Student: The target is the sulfurtransferase complex subunit TusB from a Candidatus Bathyarchaeota archaeon: MNILGGVFLTDLLYFVTEKDPACITLASAHKNVDVGICLLQDAVYLGVQRQKDGAFNAAVKSGIPIYAAKRDVNLRGLEKLINSEIKLLDYSEIIDLVIKYNRVINM

The starting nanobody is: QVQLVESGGGSVQAGGSLRLSCAASGRTFSILFVAWFRQAPGKERENVAVIPIEDGTTYYAESVKGRFTISRDNAKNTVYLQMNSLKPEDTAVYYCAALADEGEDEEGSILELYWGQGTQVTVSS

Backbone model:
């Protein structure tokens, strides 16, 4: 638990490693907590938007920050296909992200 | 719980080399990555190098690329930071950190970032 006088705390970071949209839906279902989603490995395919009504678009509309490992996107040739709302991070930036969150869950 | 112990720090002249070790002990755990950080006096802690356990692809801060090498010995649960061509600006307390399994939640594995106590590296002109 992080208690800082008046400072908004970031609660949960989800690492998603499988290309299963249910993982995005589960991560987005939290109430009263701030959630971030970091797509790793094959899960970066979830960031290739093909439908308006998918789980990814719903998460973006809810204001949930979505990140993806730049290395994983590049290895799969997805640079031009990845949704522009996703922030691409190298590993150093992913570690900095981990430090900002109270808890990290690997799905 | 995971305990991390750094060793190998010390004093060296500029251009010299040191090898730091980060030994992990404690209960059985799943580690996603191990990282080295450093903190110089009056500065914020900064990430220096990362090794993800899954595939071992390393990452380095620009300031140490080509001089530092992170590696691991799976048999000993130990991660190393080989520091070559050391410069006075490399003077800092060096910490290892590991993102490791703490337990389970209904949604997956709960992960925690564990920190070592730090080891001093001093590089003199």
């Amino acid at each position: 638990m992080n208690i800082l006088g008046g400072v908004f705390l970031t609660d949960l970071l989800y690492f998603v490693t499988e290309k299963d949209p249910a993982c995005i839906t589960l991560a987005s279902a939290h109430k009263n907590v701030d959630v971030g989603i970091c797509l790793l490995q094959d899960a970066v395919y979830l960031g290739v938007q093909r439908q308006k009504d998918g789980a990814f678009n719903a998460a973006v509309k809810s204001g949930i920050p979505i990140y993806a490992a730049k290395r994983d996107v590049n290895l799969r040739g997805l640079e031009k296909l990845i949704n522009s709302e996703i922030k691409l991070l190298d590993y150093s930036e992913i570690i900095d992200l981990v430090i900002k969150y109270n808890r990290v869950i690997n799905m | 719980q995971v305990q991390l112990v750094e060793s190998g720090g010390g004093s060296v002249q500029a251009g010299g080399s040191l090898r730091l070790s980060c030994a992990a002990s404690g209960r059985t755990f799943s580690i996603l990555f191990v990282a080295w950080f450093r903190q110089a006096p009056g500065k914020e802690r900064e990430n220096v190098a990362v090794i993800p356990i899954e595939d071992g692809t390393t990452y380095y801060a620009e300031s140490v690329k080509g001089r530092f090498t992170i590696s691991r010995d799976n048999a000993k649960n130990t991660v190393y930071l080989q520091m070559n061509s050391l410069k006075p600006e490399d003077t800092a307390v060096y910490y290892c950190a590991a993102l490791a399994d703490e337990g389970e939640d209904e949604e997956g594995s709960i992960l925690e970032l564990y920190w070592g106590q730090g080891t001093q590296v001093t590089v003199s002109s």

Tutor: All structures and binding effects here are computational predictions, not experimental measurements.

Student: Numbering sequentially along each chain, binder Gly108 in CDR3 grazes target Ile105 and Asn106. Is G108V predicted to bind better, worse or the same?

Tutor: Worse. No reliable pose emerges, perhaps because a branched side chain restricts a backbone that needs glycine's freedom.

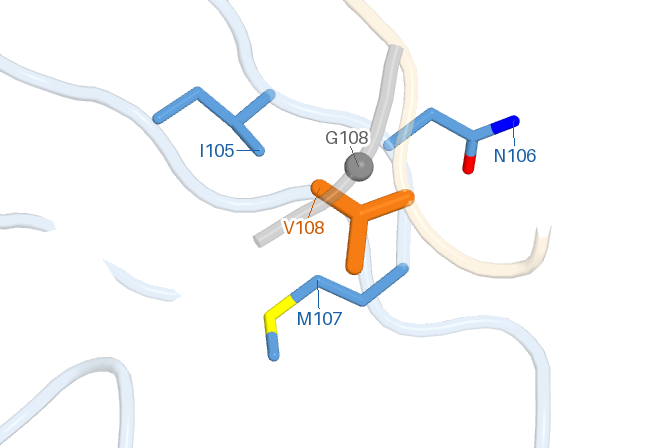
G108V near target Ile105, Asn106 and Met107, with the old side chain gray, the new one orange and target residues blue. Each close-up shows one of several predicted models, with close polar atoms joined by dashes; the discussion ignores those that don't recur across predictions.

Student: Does G108W, at that same lightly touching glycine, make a better binder?

Tutor: No, a worse one is predicted, again without a dependable pose. Tryptophan also sacrifices flexibility and may be hard to accommodate.

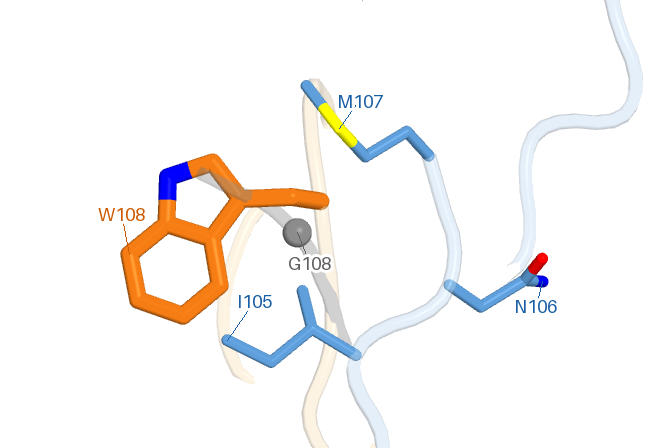
G108W near target Ile105, Asn106 and Met107.

Student: Binder Thr57 in CDR2 hydrogen-bonds to target Arg71 and rests against it. How does T57G affect complex formation?

Tutor: It is predicted to be favoured, and this design becomes the parent. Gly57 only brushes Arg71, so contacts don't explain the gain; the loop may simply sit more comfortably.

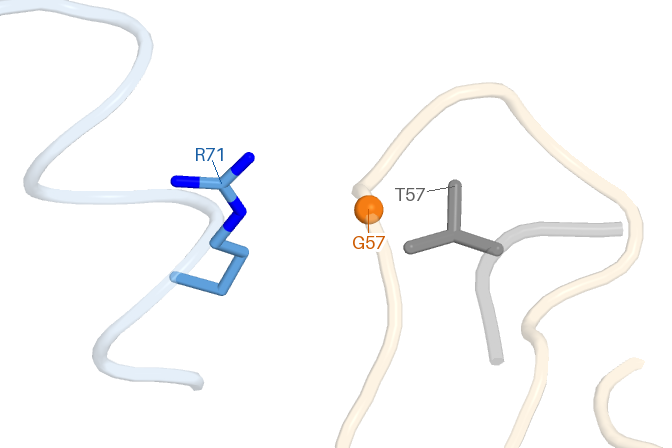
T57G beside target Arg71.

Student: In CDR3, Leu99 packs against target Phe15 and Val98, while Ser109 makes a backbone hydrogen bond with target Asn106. Does L99M with S109T improve affinity?

Tutor: No, predicted affinity drops sharply, with no trustworthy pose. Methionine may fit the hydrophobic patch poorly, or threonine may disturb the backbone pairing; I can't separate them.

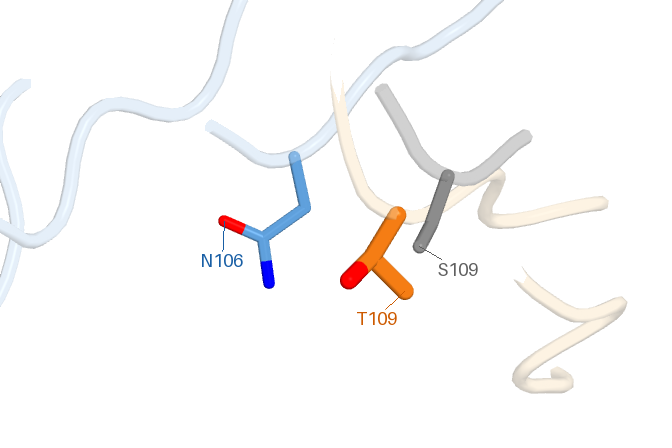
S109T beside target Asn106.

Student: Binder Tyr59 lies against target Asp90 and Ser92. Binder Leu111 contacts target Phe15, Val104 and Asn106, pairing backbones with Val104. Is Y59R with L111F better, worse or the same?

Tutor: Far worse, in the prediction, and the pose is uncertain. Losing the flat ring at 59 or crowding position 111 could each be responsible.

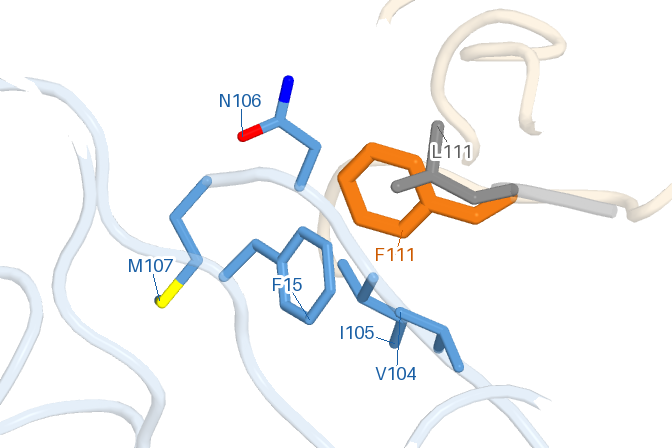
L111F laid onto the parent's pose, near target Phe15, Val104 and Asn106.

Student: Binder Pro52 sits against target Tyr91, and Gly57 skims target Arg71. Does P52V with G57S make a better binder?

Tutor: No, a much worse one is predicted, with no convincing pose. Both mutations alter CDR2's backbone preferences, so either might reshape the loop.

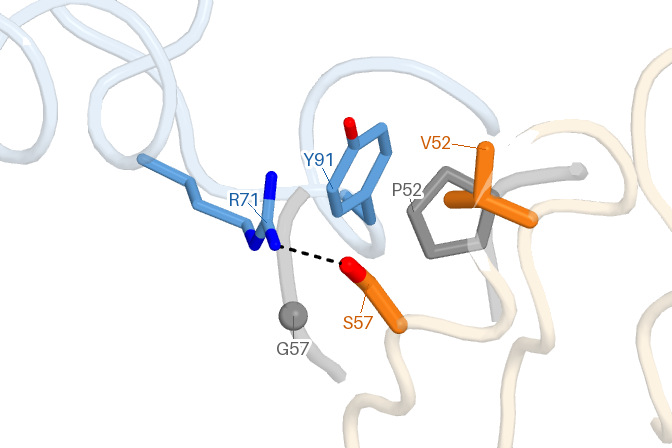
P52V and G57S near target Tyr91 and Arg71.

Student: Back at binder Gly108, still just touching target Ile105 and Asn106, what does G108Y do to complex formation?

Tutor: It is predicted to be strongly disfavoured. Like valine and tryptophan, tyrosine yields no reliable pose, suggesting this spot needs smallness or flexibility.

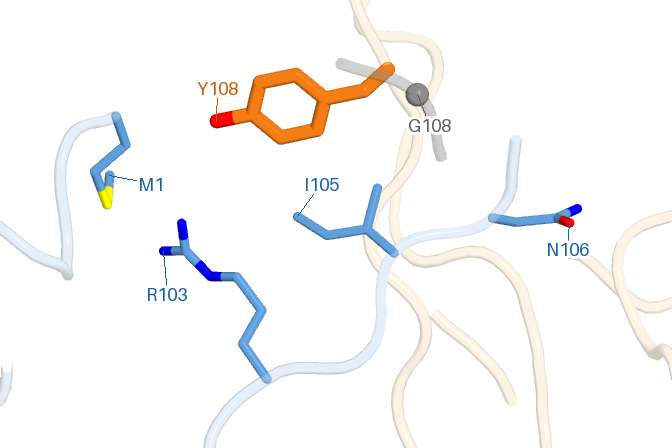
G108Y near target Arg103, Ile105 and Asn106.

Student: Binder Leu32 in CDR1 packs against target Phe15. Does L32Y improve affinity?

Tutor: No, modelled affinity drops. Tyr32 instead contacts target Asn106 and hydrogen-bonds to it, which apparently doesn't repay the lost hydrophobic packing in this parent.

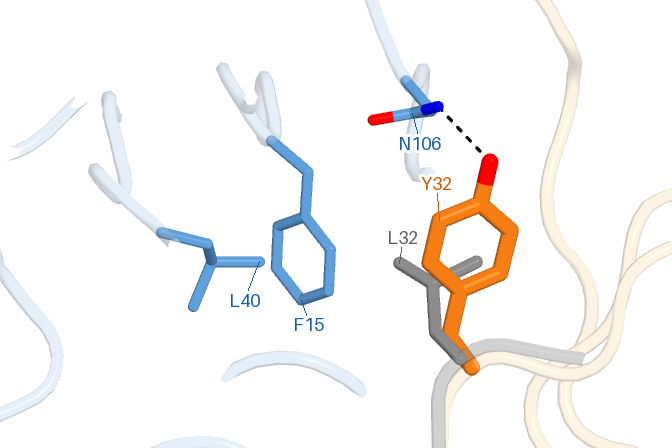
L32Y near target Phe15, Leu40 and Asn106.

Student: And replacing that same leucine on target Phe15 with L32V: better, worse or the same?

Tutor: Far worse by prediction, with no settled pose. Valine may be too short to reach the ring.

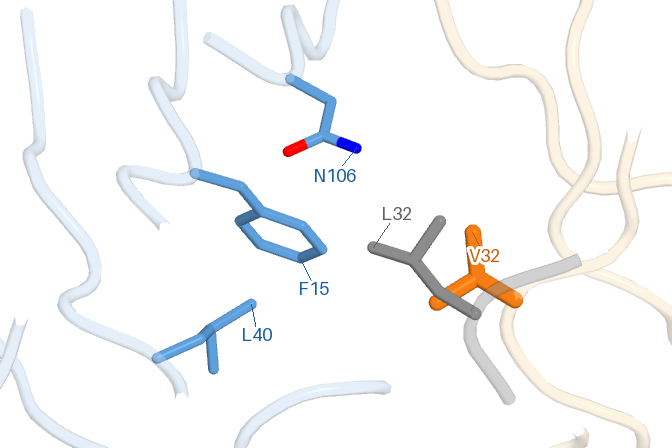
L32V near target Phe15, Leu40 and Asn106.

Student: Binder Asp105 in CDR3 now only grazes target Arg103 and Ile105. Does D105T make a better binder?

Tutor: Yes, it is predicted to, and it joins T57G in the parent. Thr105 merely brushes target Ile105, while binder Ile110 gains packing against target Arg103. The benefit may be indirect, through shedding a charge that had no firm partner.

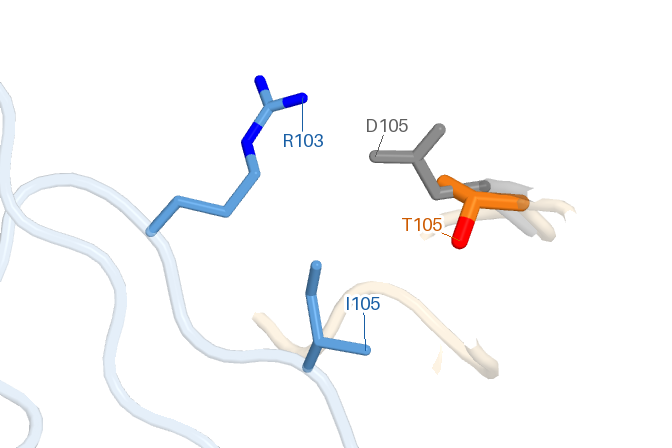
D105T near target Arg103 and Ile105.

Student: Binder Tyr59 still meets target Asp90 and Ser92, and Leu111 meets target Phe15, Val104 and Asn106. What is the outlook for complex formation with Y59F and L111N?

Tutor: It is predicted to be disfavoured. Phe59 keeps its contacts. Asn111 retains its packing and backbone bond with Val104 but loses Phe15 and Asn106, although binder Leu32 picks up Asn106. I suspect the lost hydrophobic packing, but neither mutation is isolated.

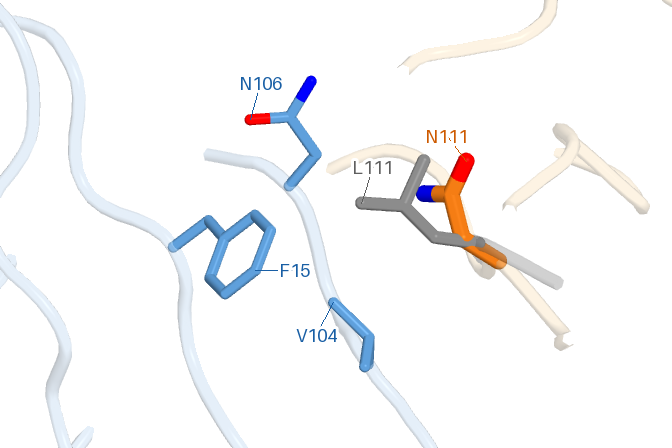
L111N near target Phe15, Val104 and Asn106.

Student: In this parent, binder Gly108 lightly touches target Ile105, Asn106 and Met107. Does G108Y improve affinity here?

Tutor: No, computed affinity falls steeply. Tyr108 packs against Ile105 and Met107, but neighbouring binder Glu107 loses its hold on target Tyr14 and His30. The ring seems to fit only by displacing the loop.

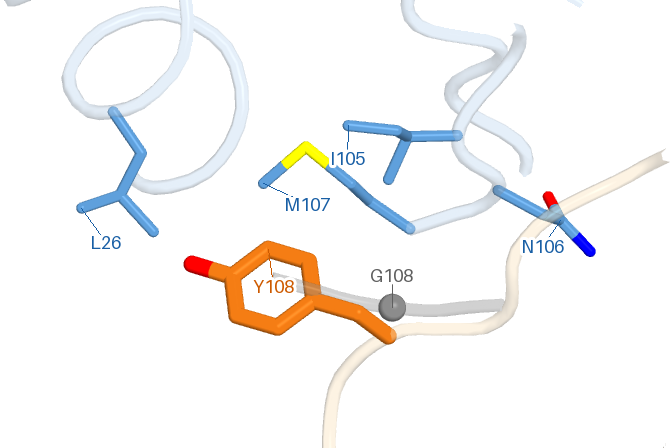
G108Y near target Leu26, Ile105, Asn106 and Met107.

Student: Binder Leu32 now just skims target Phe15 and Asn106, while Pro52 rests on target Tyr91. Is L32Y with P52N better, worse or the same?

Tutor: Far better, as predicted, and both enter the parent. Asn52 keeps the packing on Tyr91 and adds a hydrogen bond to it, while binder Asp55 gains a salt bridge with target Arg71. Tyr32 only grazes Asn106. That points toward Asn52, especially as L32Y alone hurt an earlier parent, but the two may depend on each other.

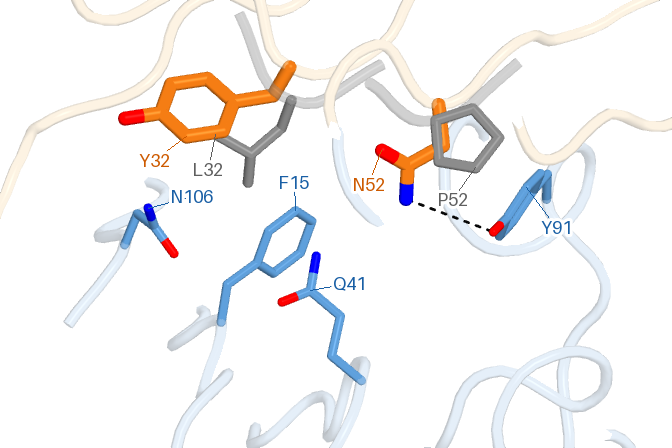
P52N and L32Y near target Phe15, Gln41, Tyr91 and Asn106.

Student: Binder Leu99 still covers target Phe15 and Val98. Does L99S make a better binder?

Tutor: No, a far worse one is predicted. Ser99 makes no lasting target contact and the pose moves. A small polar side chain probably leaves that hydrophobic patch unfilled.

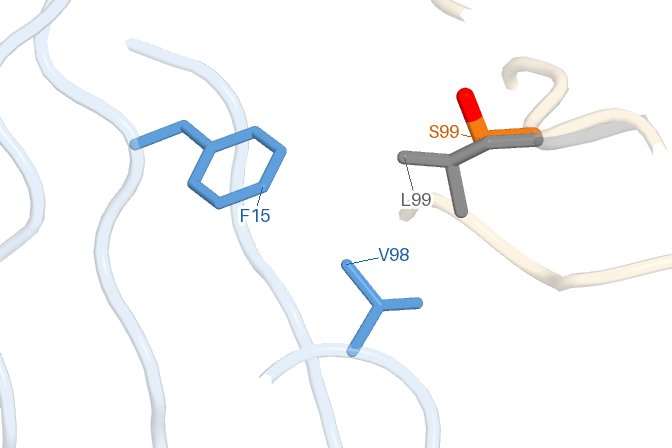
L99S near target Phe15 and Val98.

Student: Binder Glu107 hydrogen-bonds to target Tyr14 and His30 and lies against Tyr14. How does E107L affect complex formation?

Tutor: It is predicted to be about unchanged, so the parent stays. Leu107 packs against target Tyr14 and Leu26, and this hydrophobic contact seems to offset the lost hydrogen bonds.

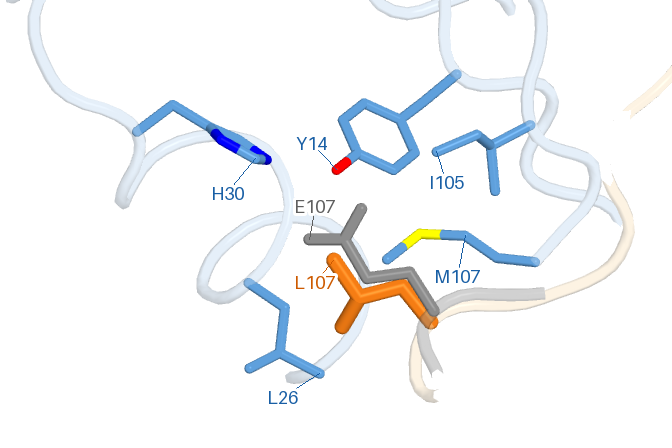
E107L near target Tyr14, Leu26 and His30.

Student: Binder Phe33 in CDR1 packs against target Tyr91 and Ile95. Does F33I improve affinity?

Tutor: No, predicted affinity drops greatly. Ile33 keeps only Ile95, and binder Asn52 loses its hydrogen bond to Tyr91. The larger ring probably both covers Tyr91 and supports that bond.

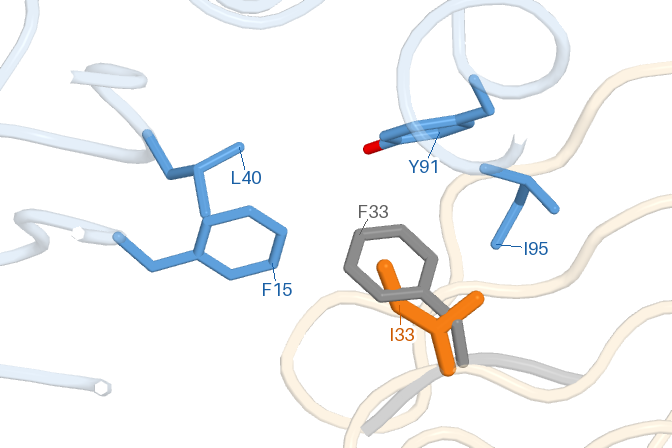
F33I near target Phe15, Leu40, Tyr91 and Ile95.

Student: Binder Ser109 pairs its backbone with target Asn106. Is S109G better, worse or the same?

Tutor: Worse, the prediction says. The backbone bond survives, but binder Glu107 lets go of target Tyr14 and His30. A second consecutive glycine may leave the loop too loose.

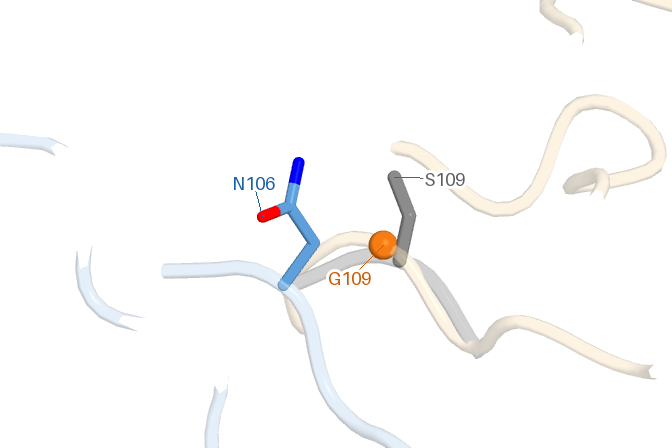
S109G beside target Asn106.

Student: With binder Leu99 on target Phe15 and Val98, and Glu107 on target Tyr14 and His30, does L99Q with E107M make a better binder?

Tutor: No, a worse one is predicted. Gln99 keeps Phe15 but loses Val98, which binder Leu113 now contacts. Met107 packs against target Tyr14 and Leu26, much as the tolerated leucine did, so polar Gln99 is the likelier cause, though this isn't isolated.

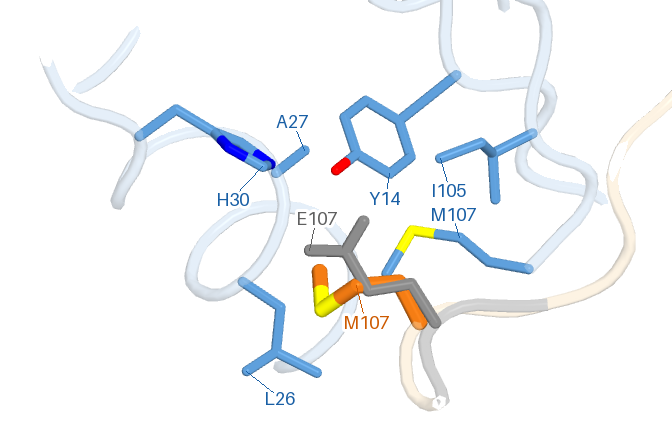
E107M near target Tyr14, Leu26 and His30.

Student: Which design is best overall?

Tutor: The one carrying L32Y, P52N, T57G and D105T. It is predicted to bind far better than the start, with a confidently modelled interface.

Its sequence is: QVQLVESGGGSVQAGGSLRLSCAASGRTFSIYFVAWFRQAPGKERENVAVINIEDGGTYYAESVKGRFTISRDNAKNTVYLQMNSLKPEDTAVYYCAALADEGETEEGSILELYWGQGTQVTVSS

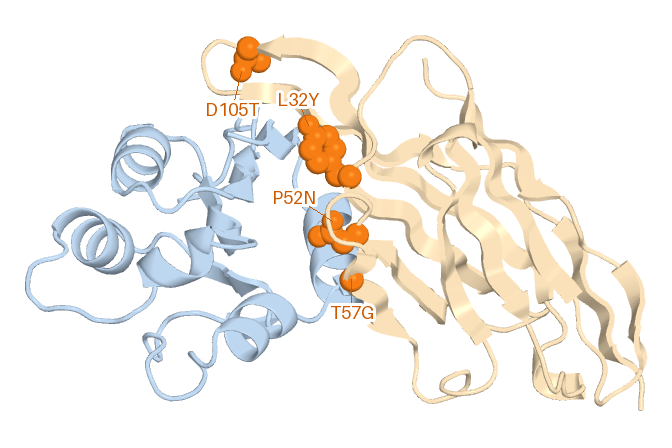
The final complex, with the target pale blue, the binder pale orange and side chains that differ from the start as orange spheres.

Student: So what does this target want from a binder?

Tutor: The predictions favor hydrophobic cover for its helical and strand surfaces. Binder Phe33 and Val50 meet target Tyr91 and Ile95, supported by Phe37 on Ile95 and Leu113 on Ile99. Binder Leu99 and Leu111 share target Phe15, with Leu99 also reaching Val98. Position 33 appears to need its ring, and every design replacing either of those two leucines fares worse, though mostly alongside another mutation.

They also favor a CDR3 whose residues 109 and 111 pair backbones with target Asn106 and Val104, with glycine at 108, serine at 109 and threonine over aspartate at 105. Binder position 107 accepts either glutamate's hydrogen bonds or leucine's packing beside target Tyr14.

In CDR2, the preferred design has glycine at 57, an aromatic ring at 59 against target Asp90 and Ser92, and polar partners for the target: Asn52 for Tyr91, introduced together with Tyr32, Glu54 for Gln41 and Asp55 for Arg71.

The predictions argue against bulk at binder position 108, glycine at 109, polar residues at 99, and shrinking the side chains at 32 or 33.